# A nanobody interface with ribosomal protein bS18 alanine N-acetyltransferase

The site on this Oceanospirillaceae [ribosomal protein bS18]-alanine N-acetyltransferase poses a problem of mixed chemistry. Its strands carry glutamates beside leucines, while neighboring loops and helices present aromatic rings and arginines. A binder must cover the nonpolar surfaces without stranding the charges between them. All structures and outcomes here are model predictions, untested by experiment.

Target sequence: MAEARALSAADLTALCDFQTLCFDPPWSEALLRRQLQKPDGLNLGLYDGGELIAFALCSRLFDEAELLQIAVLPQRRREGLGRRLLEDMMSRLACDGCQRLLLEVRASNAAALSLYRILGMQEDGRRRGYYSSASGTEDALLMSKTFTG

Starting nanobody (VHH) sequence: QVQLVESGGGSVQAGGSLRLSCAASGRDFSDSSMAWFRQAPGKERENVAVIRYWLGRKYYAESVKGRFTISRDNAKNTVYLQMNSLKPEDTAVYYCAAIQRIPFPDGNSELEYYWGQGTQVTVSS

Computed backbone of the complex, before any changes:
Amino acid sequence: MAEARALSAADLTALCDFQTLCFDPPWSEALLRRQLQKPDGLNLGLYDGGELIAFALCSRLFDEAELLQIAVLPQRRREGLGRRLLEDMMSRLACDGCQRLLLEVRASNAAALSLYRILGMQEDGRRRGYYSSASGTEDALLMSKTFTG
Amino acid sequence: QVQLVESGGGSVQAGGSLRLSCAASGRDFSDSSMAWFRQAPGKERENVAVIRYWLGRKYYAESVKGRFTISRDNAKNTVYLQMNSLKPEDTAVYYCAAIQRIPFPDGNSELEYYWGQGTQVTVSS
């Protein structure tokens, strides 16, 4: 079983391609470069046959880390890759003394919410009308997982 | 135009106290995390304290725990750092930061940091 590995500047082109393929709008190349260079960043990717198939971008501040972006190639979804990636990320954070992982997610994103709940994340709160949507605005759910220890 | 302006720095003898303020303008940061960083000569900038928008949680670097207190007044769009029992090793330029999560339509986000220009704190023995 391949483990997630840390992403670096060498992975920038693959990340840019992944962004353009999967997101509208994508993160810019400048933003991705900045994220990969941050000393407090934890950025993990899964490769299969030389192709980046999933990744997660995270930033740590003191005892808490924030998940900023997670994605799995559409044709590779439902293989448990998102779960695998987040489990590896949480394990690495806990090993480094981090106490919790935080994220914000659209209230309507049922697939992401299902994943986060399976991983033991709990809803801490909500930002009303934080995201734009076709019907006006949509709430963000604030979720966290506290690591044992 | 977003601006963060620190004030309250200065010189003080060891054991003394200072209170730093950071007034933000150009945008309301009540739903953002606010932080204080410092940089001593020849050293890397380090995070000193954060107050998260999330449940108002406060975190401190180990070197300042029990001596420094971060707080905020959302009505004034201002964050404070109360520094007590100051030591010469606390001498640094202190920077305020606003840490804003910028949402993307897909529900993911980036972190944008807004920085002040810094205020000097000098602690003499």

Numbering runs sequentially along each chain, not by an antibody scheme. Each step makes one or more swaps in the nanobody and is compared with the template, the best design up to that point.

## CDR3 across the site

Step 1 is R101F. The binder's arginine forms salt bridges with target E66 and E104 and hydrogen-bonds to the backbone of L67 and, through its own backbone, to Y130. The variant scores far below the template, and the model cannot place it reliably. A phenyl ring probably leaves the glutamates covered but without a countercharge.

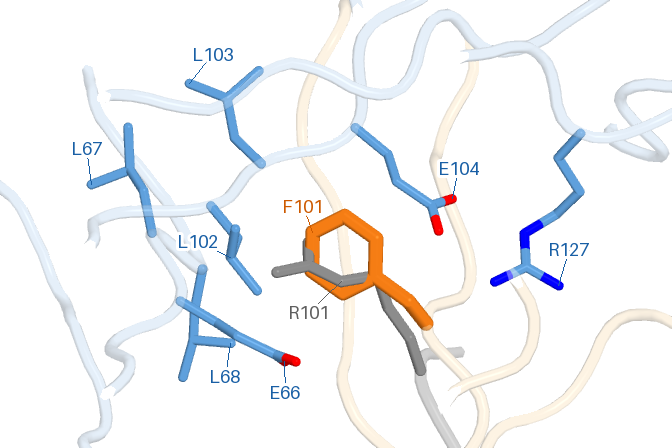
R101F near target E66, L67 and E104, with the old side chain gray, the new one orange and target residues blue. Each close-up shows one of several predicted models, with close polar atoms joined by dashes; the discussion ignores those that don't recur across predictions.

Step 2, P105I, replaces a proline that rests on target P25 and makes a backbone hydrogen bond to R106. It comes out far behind in the prediction, with no dependable binding geometry. A bulky, β-branched side chain may fit this part of the loop poorly.

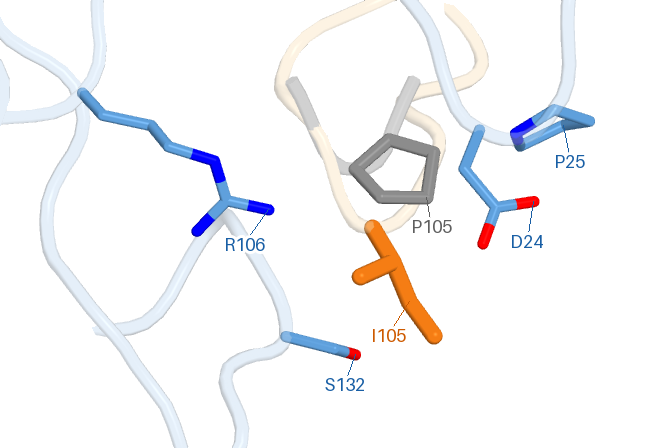
P105I beside target D24, P25 and R106.

In step 3, N108I removes an amide that hydrogen-bonds to target W27 and Q69. By the model, the variant is much less likely to bind, and its position is uncertain. Isoleucine's side chain offers no hydrogen bond, suggesting that this spot needs a polar group.

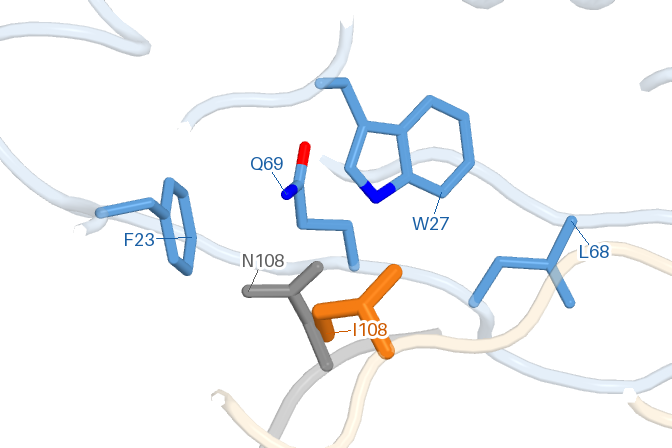
N108I among target F23, W27 and Q69.

## The CDR2 aromatics and the CDR3 turn

Step 4 combines Y53W + P105S. The binder's tyrosine hydrogen-bonds to target E104 and R127 and lies against R127 and L142; the proline touches P25. The pair underperforms in silico. W53 keeps the packing but not the hydrogen bonds, and S105 trades the proline's contacts for a bond to the target's D24 backbone. Binder R52 also leaves target L102, and R101 loses its bond to L67. Neither swap can be blamed individually.

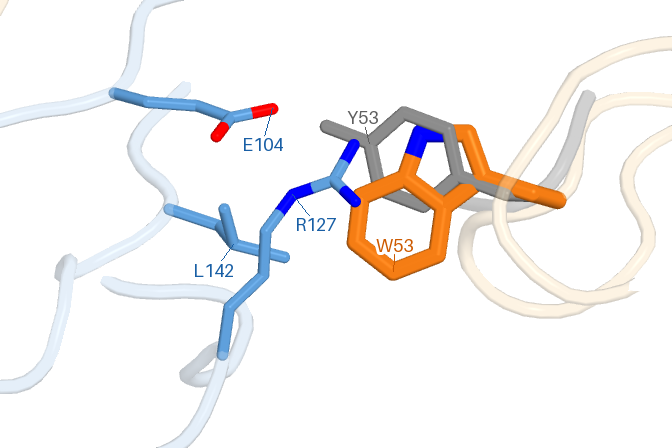
Y53W against target E104, R127 and L142.

Step 5 changes the same proline, with its contacts to target P25 and R106, by P105M. The result scores below the template. Methionine retains the R106 bond but touches target S132 instead of P25, while binder N108 gains contact with F23. As with isoleucine, a larger nonpolar side chain seems ill suited here.

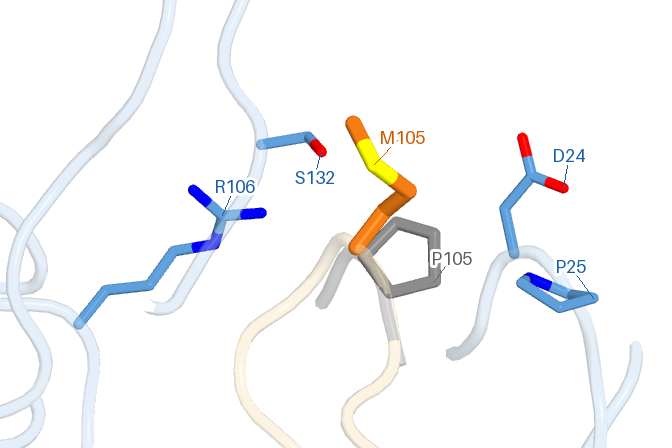
P105M with target P25, R106 and S132.

Step 6, G107Y, alters a glycine whose backbone hydrogen-bonds to target Y131. The swap is computed to be strongly unfavorable and yields no trustworthy complex. There is probably no room for a ring, or the turn needs backbone angles that glycine adopts most easily.

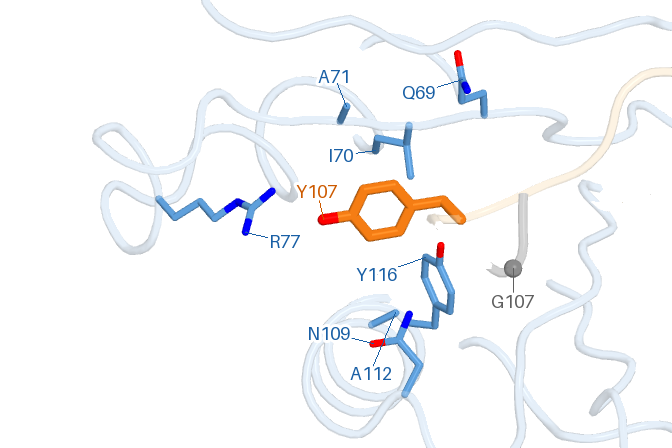
G107Y laid onto the earlier design's pose, near target Q69, I70 and A71.

In step 7, W54N replaces an indole that covers target L102, L103, D124, L142 and M143 and hydrogen-bonds to D124. The variant comes out behind in the prediction. Asparagine only grazes D124, and binder R52 loses L102, so the likely cost is an uncovered, largely nonpolar patch.

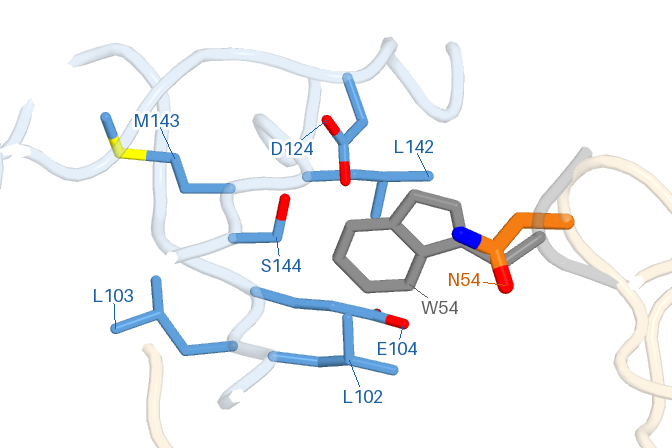
W54N facing target L102, D124, L142 and M143.

Step 8 is Y53L, at the tyrosine that contacts target E104, R127 and L142. It scores far below the template, with no convincing placement. Leucine lacks both the hydroxyl and the flat face, and may be too short to bridge the arginine and leucine.

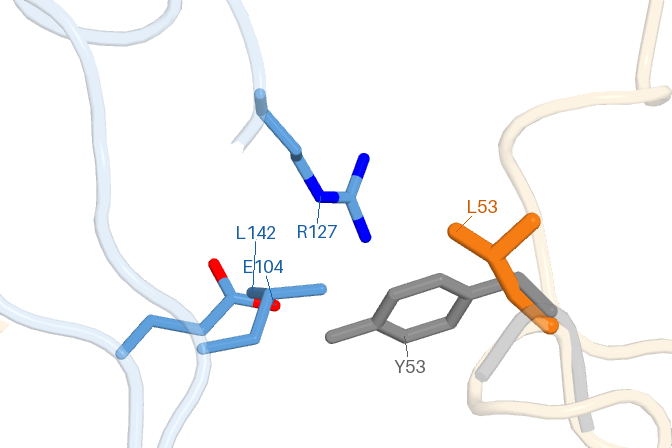
Y53L beside target E104, R127 and L142.

## The charged contacts

Step 9 makes R101Y + F104V + E110D. In the template, R101 pairs with target E66 and E104, F104 leans on W27, and E110 touches W27 and L31. The combination underperforms badly in silico, and no reliable complex emerges. Losing the arginine could suffice, given step 1, so little is learned about the other swaps.

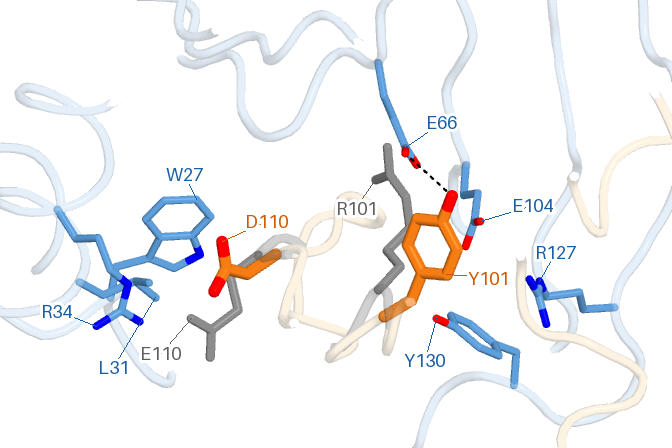
R101Y and E110D with target W27, L31, E66 and E104.

Step 10, D31Q + R57W + R101W, replaces residues that form salt bridges with target R127, E64, and the E66/E104 pair, respectively. R57 also lies close to the like-charged target R100. The model finds this variant far less likely to bind and cannot settle its orientation. The swaps are confounded, but this is another aromatic at 101 that accompanies a large loss. The starting design remains the template.

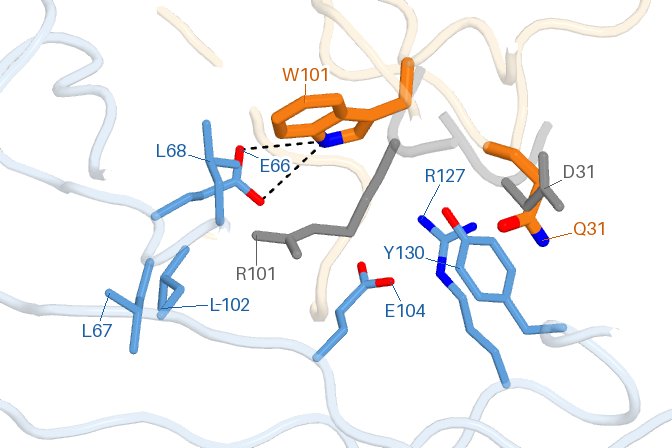
R101W and D31Q near target E66, E104 and R127.

## The W27 face and the R127 flank

Step 11 is E110W, at a glutamate that lies against target W27 and L31 without a salt bridge. The variant scores above the template and replaces it. Tryptophan touches the same residues, and binder E112 gains a salt bridge with target R34, although the R52 contact with L102 and the N108 bond to Q69 disappear. An indole plausibly suits this hydrophobic surface better than a carboxylate does.

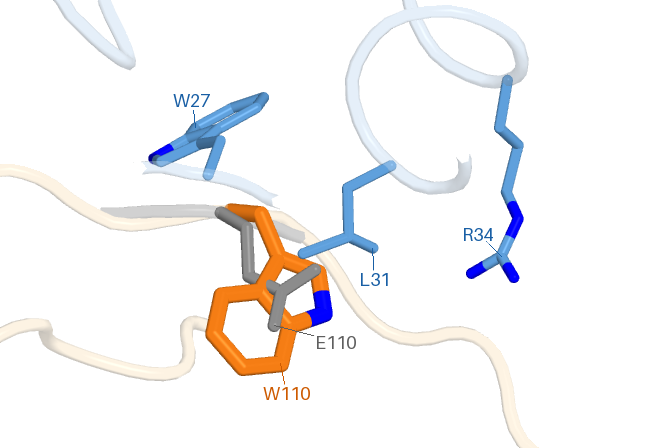
W110, from the swap E110W, with target W27, L31 and R34.

Step 12 tries Y53M, where the tyrosine now bonds to target E104 and covers R127 and L142. The swap is computed to be unfavorable. Methionine reaches only R127, and neighboring binder W54 gains G125 but gives up L102, M143 and its bond to D124. A ring at 53 may help seat both CDR2 residues.

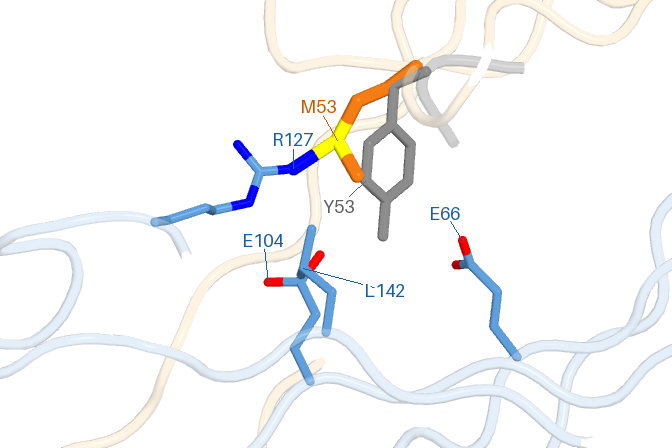
Y53M near target E104, R127 and L142.

Step 13 pairs F104M + N108S. The phenylalanine touches target P25 and W27; the asparagine touches F23 and Q69 and hydrogen-bonds to W27. This design comes out far ahead in the prediction and becomes the template. M104 keeps only W27, S108 retains the hydrogen bond while nestling against W27 and Q69, and binder D106 gains a bond to Q69. A smaller polar residue at 108 may let the loop settle more closely, but neither swap is tested alone.

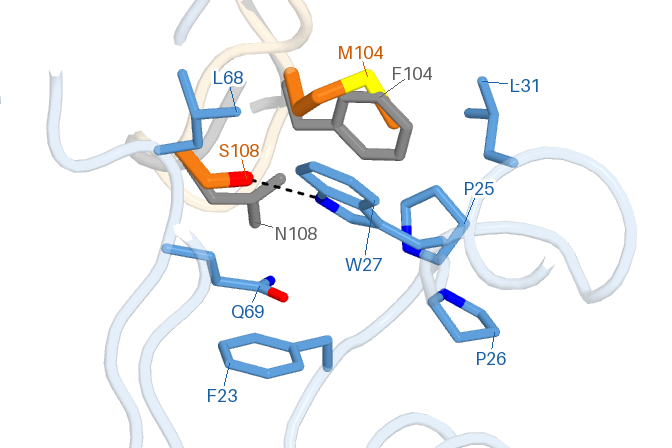
N108S and F104M around target F23, P25, W27 and Q69.

Step 14 applies P105S by itself, again at the proline contacting target P25 and R106. It scores about level with the template, which is retained. Serine keeps the R106 bond and adds one to the D24 backbone, perhaps offsetting the lost P25 packing, while binder R52 packs less against E64. Small size may matter more here than proline's ring.

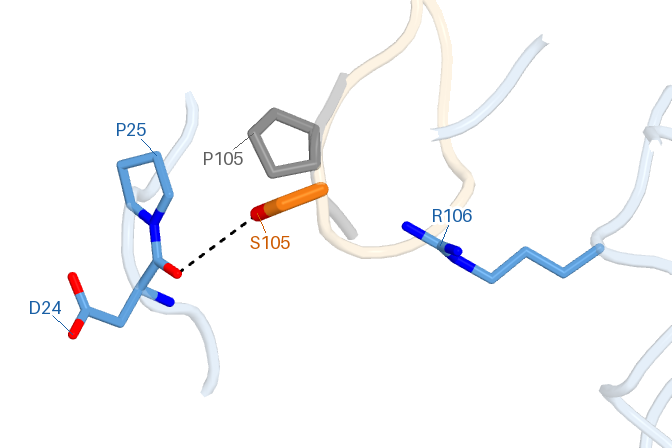
P105S with target D24, P25 and R106.

Step 15 combines Y53W + M104F + W110Y. Beforehand, Y53 bonds to target E104 and touches R127, M104 touches W27, and W110 spans W27, L31, R34 and Q35. The variant outperforms the template in silico, and all three swaps are carried forward. W53 covers R127 and L142 without the E104 bond, F104 spreads over P26, W27 and L31, and Y110 keeps W27 and L31. The backbone of binder L111 gains a bond to R34.

The rings at 104 and 110 may share the hydrophobic face efficiently, though no single swap can be credited. Since position 104 reverts to phenylalanine, methionine is evidently not essential to a high-scoring design.

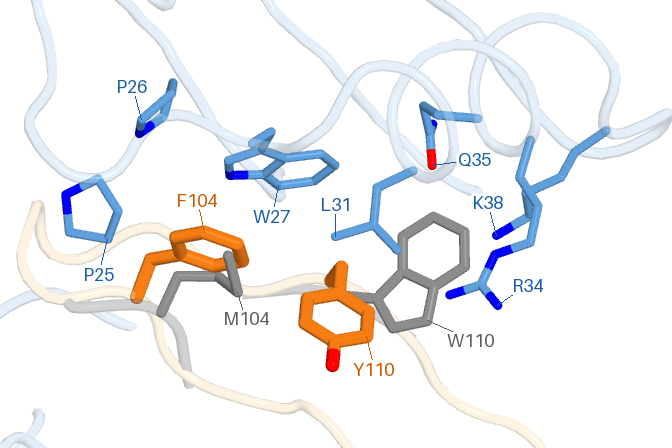
M104F and W110Y over target P26, W27, L31 and R34.

## The L68 strand

Step 16, L111F, changes a leucine that packs against target L68 and bonds to R34 through its backbone. The prediction is essentially unchanged, and the template stays. Phenylalanine keeps both contacts and reaches E66, but binder R52 stops packing against E66 and F104 leaves P26. The gain and losses may simply cancel.

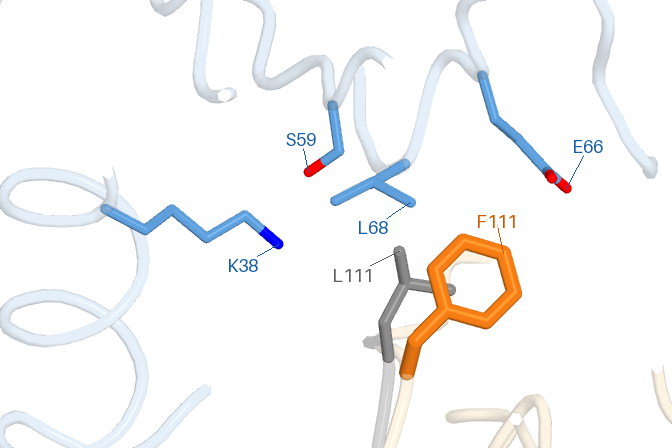
L111F beside target E66 and L68.

Step 17 is S109I + L111I. The serine pairs backbone to backbone with target L68, and the leucine contacts L68 and R34. The variant is less likely to bind, by the model. I109 preserves the pairing and touches Y130, while I111 keeps L68 but moves its backbone bond to K38. Several contacts appear elsewhere, including a bond from binder Y110 to R34, yet R52 loses its salt bridge with E66. The β-branched side chains may shift the binder enough to weaken that charge pairing.

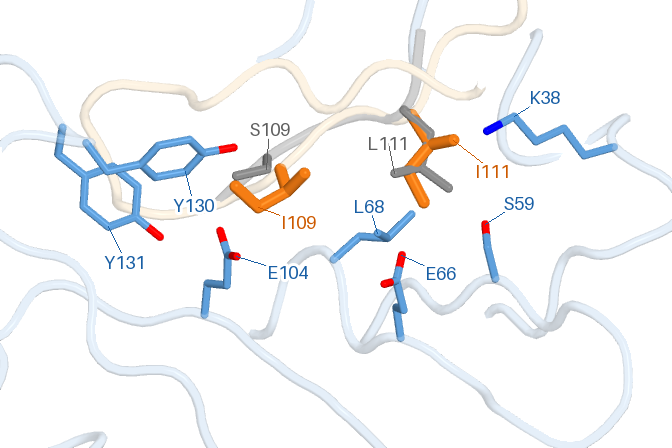
L111I and S109I near target K38, E66, L68 and Y130.

## What the target favors

The best design overall is that of step 15, which differs from the start by Y53W + N108S + E110Y. It scores far above the starting design, and its interface is modelled with confidence.

Final sequence: QVQLVESGGGSVQAGGSLRLSCAASGRDFSDSSMAWFRQAPGKERENVAVIRWWLGRKYYAESVKGRFTISRDNAKNTVYLQMNSLKPEDTAVYYCAAIQRIPFPDGSSYLEYYWGQGTQVTVSS

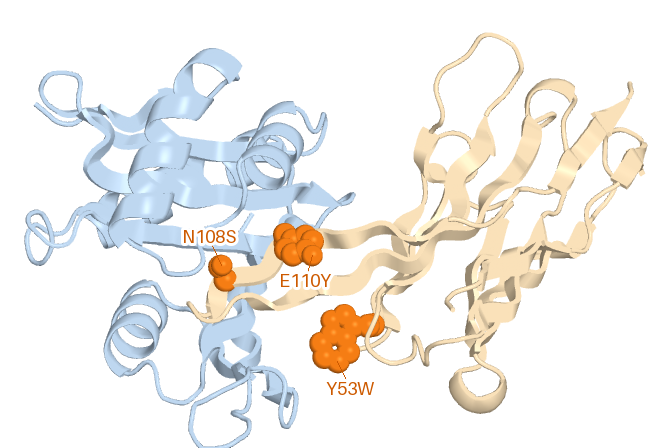
The final complex, with the target pale blue, the binder pale orange and side chains that differ from the start as orange spheres.

The predictions favor a positive center surrounded by aromatic packing. Binder R101 pairs with target E66 and E104, supported by R52 at E64 and E66, while binder D31 and E112 meet the target's arginines R127 and R34. In CDR2, position 53 prefers a ring against target R127 and L142, and position 54 a large side chain such as tryptophan near D124 and L142. Aromatics at binder positions 104 and 110 suit the target's W27 and L31, although methionine also serves at 104.

The intervening loop favors compact residues: proline or serine at 105, glycine at 107, and a small hydrogen-bonding side chain at 108. Position 111 accepts leucine or phenylalanine against target L68. The predictions argue against aromatics at 101, aliphatic residues at 53, shrinking W54, bulky nonpolar side chains at 105, 107 or 108, and isoleucines at 109 and 111 together.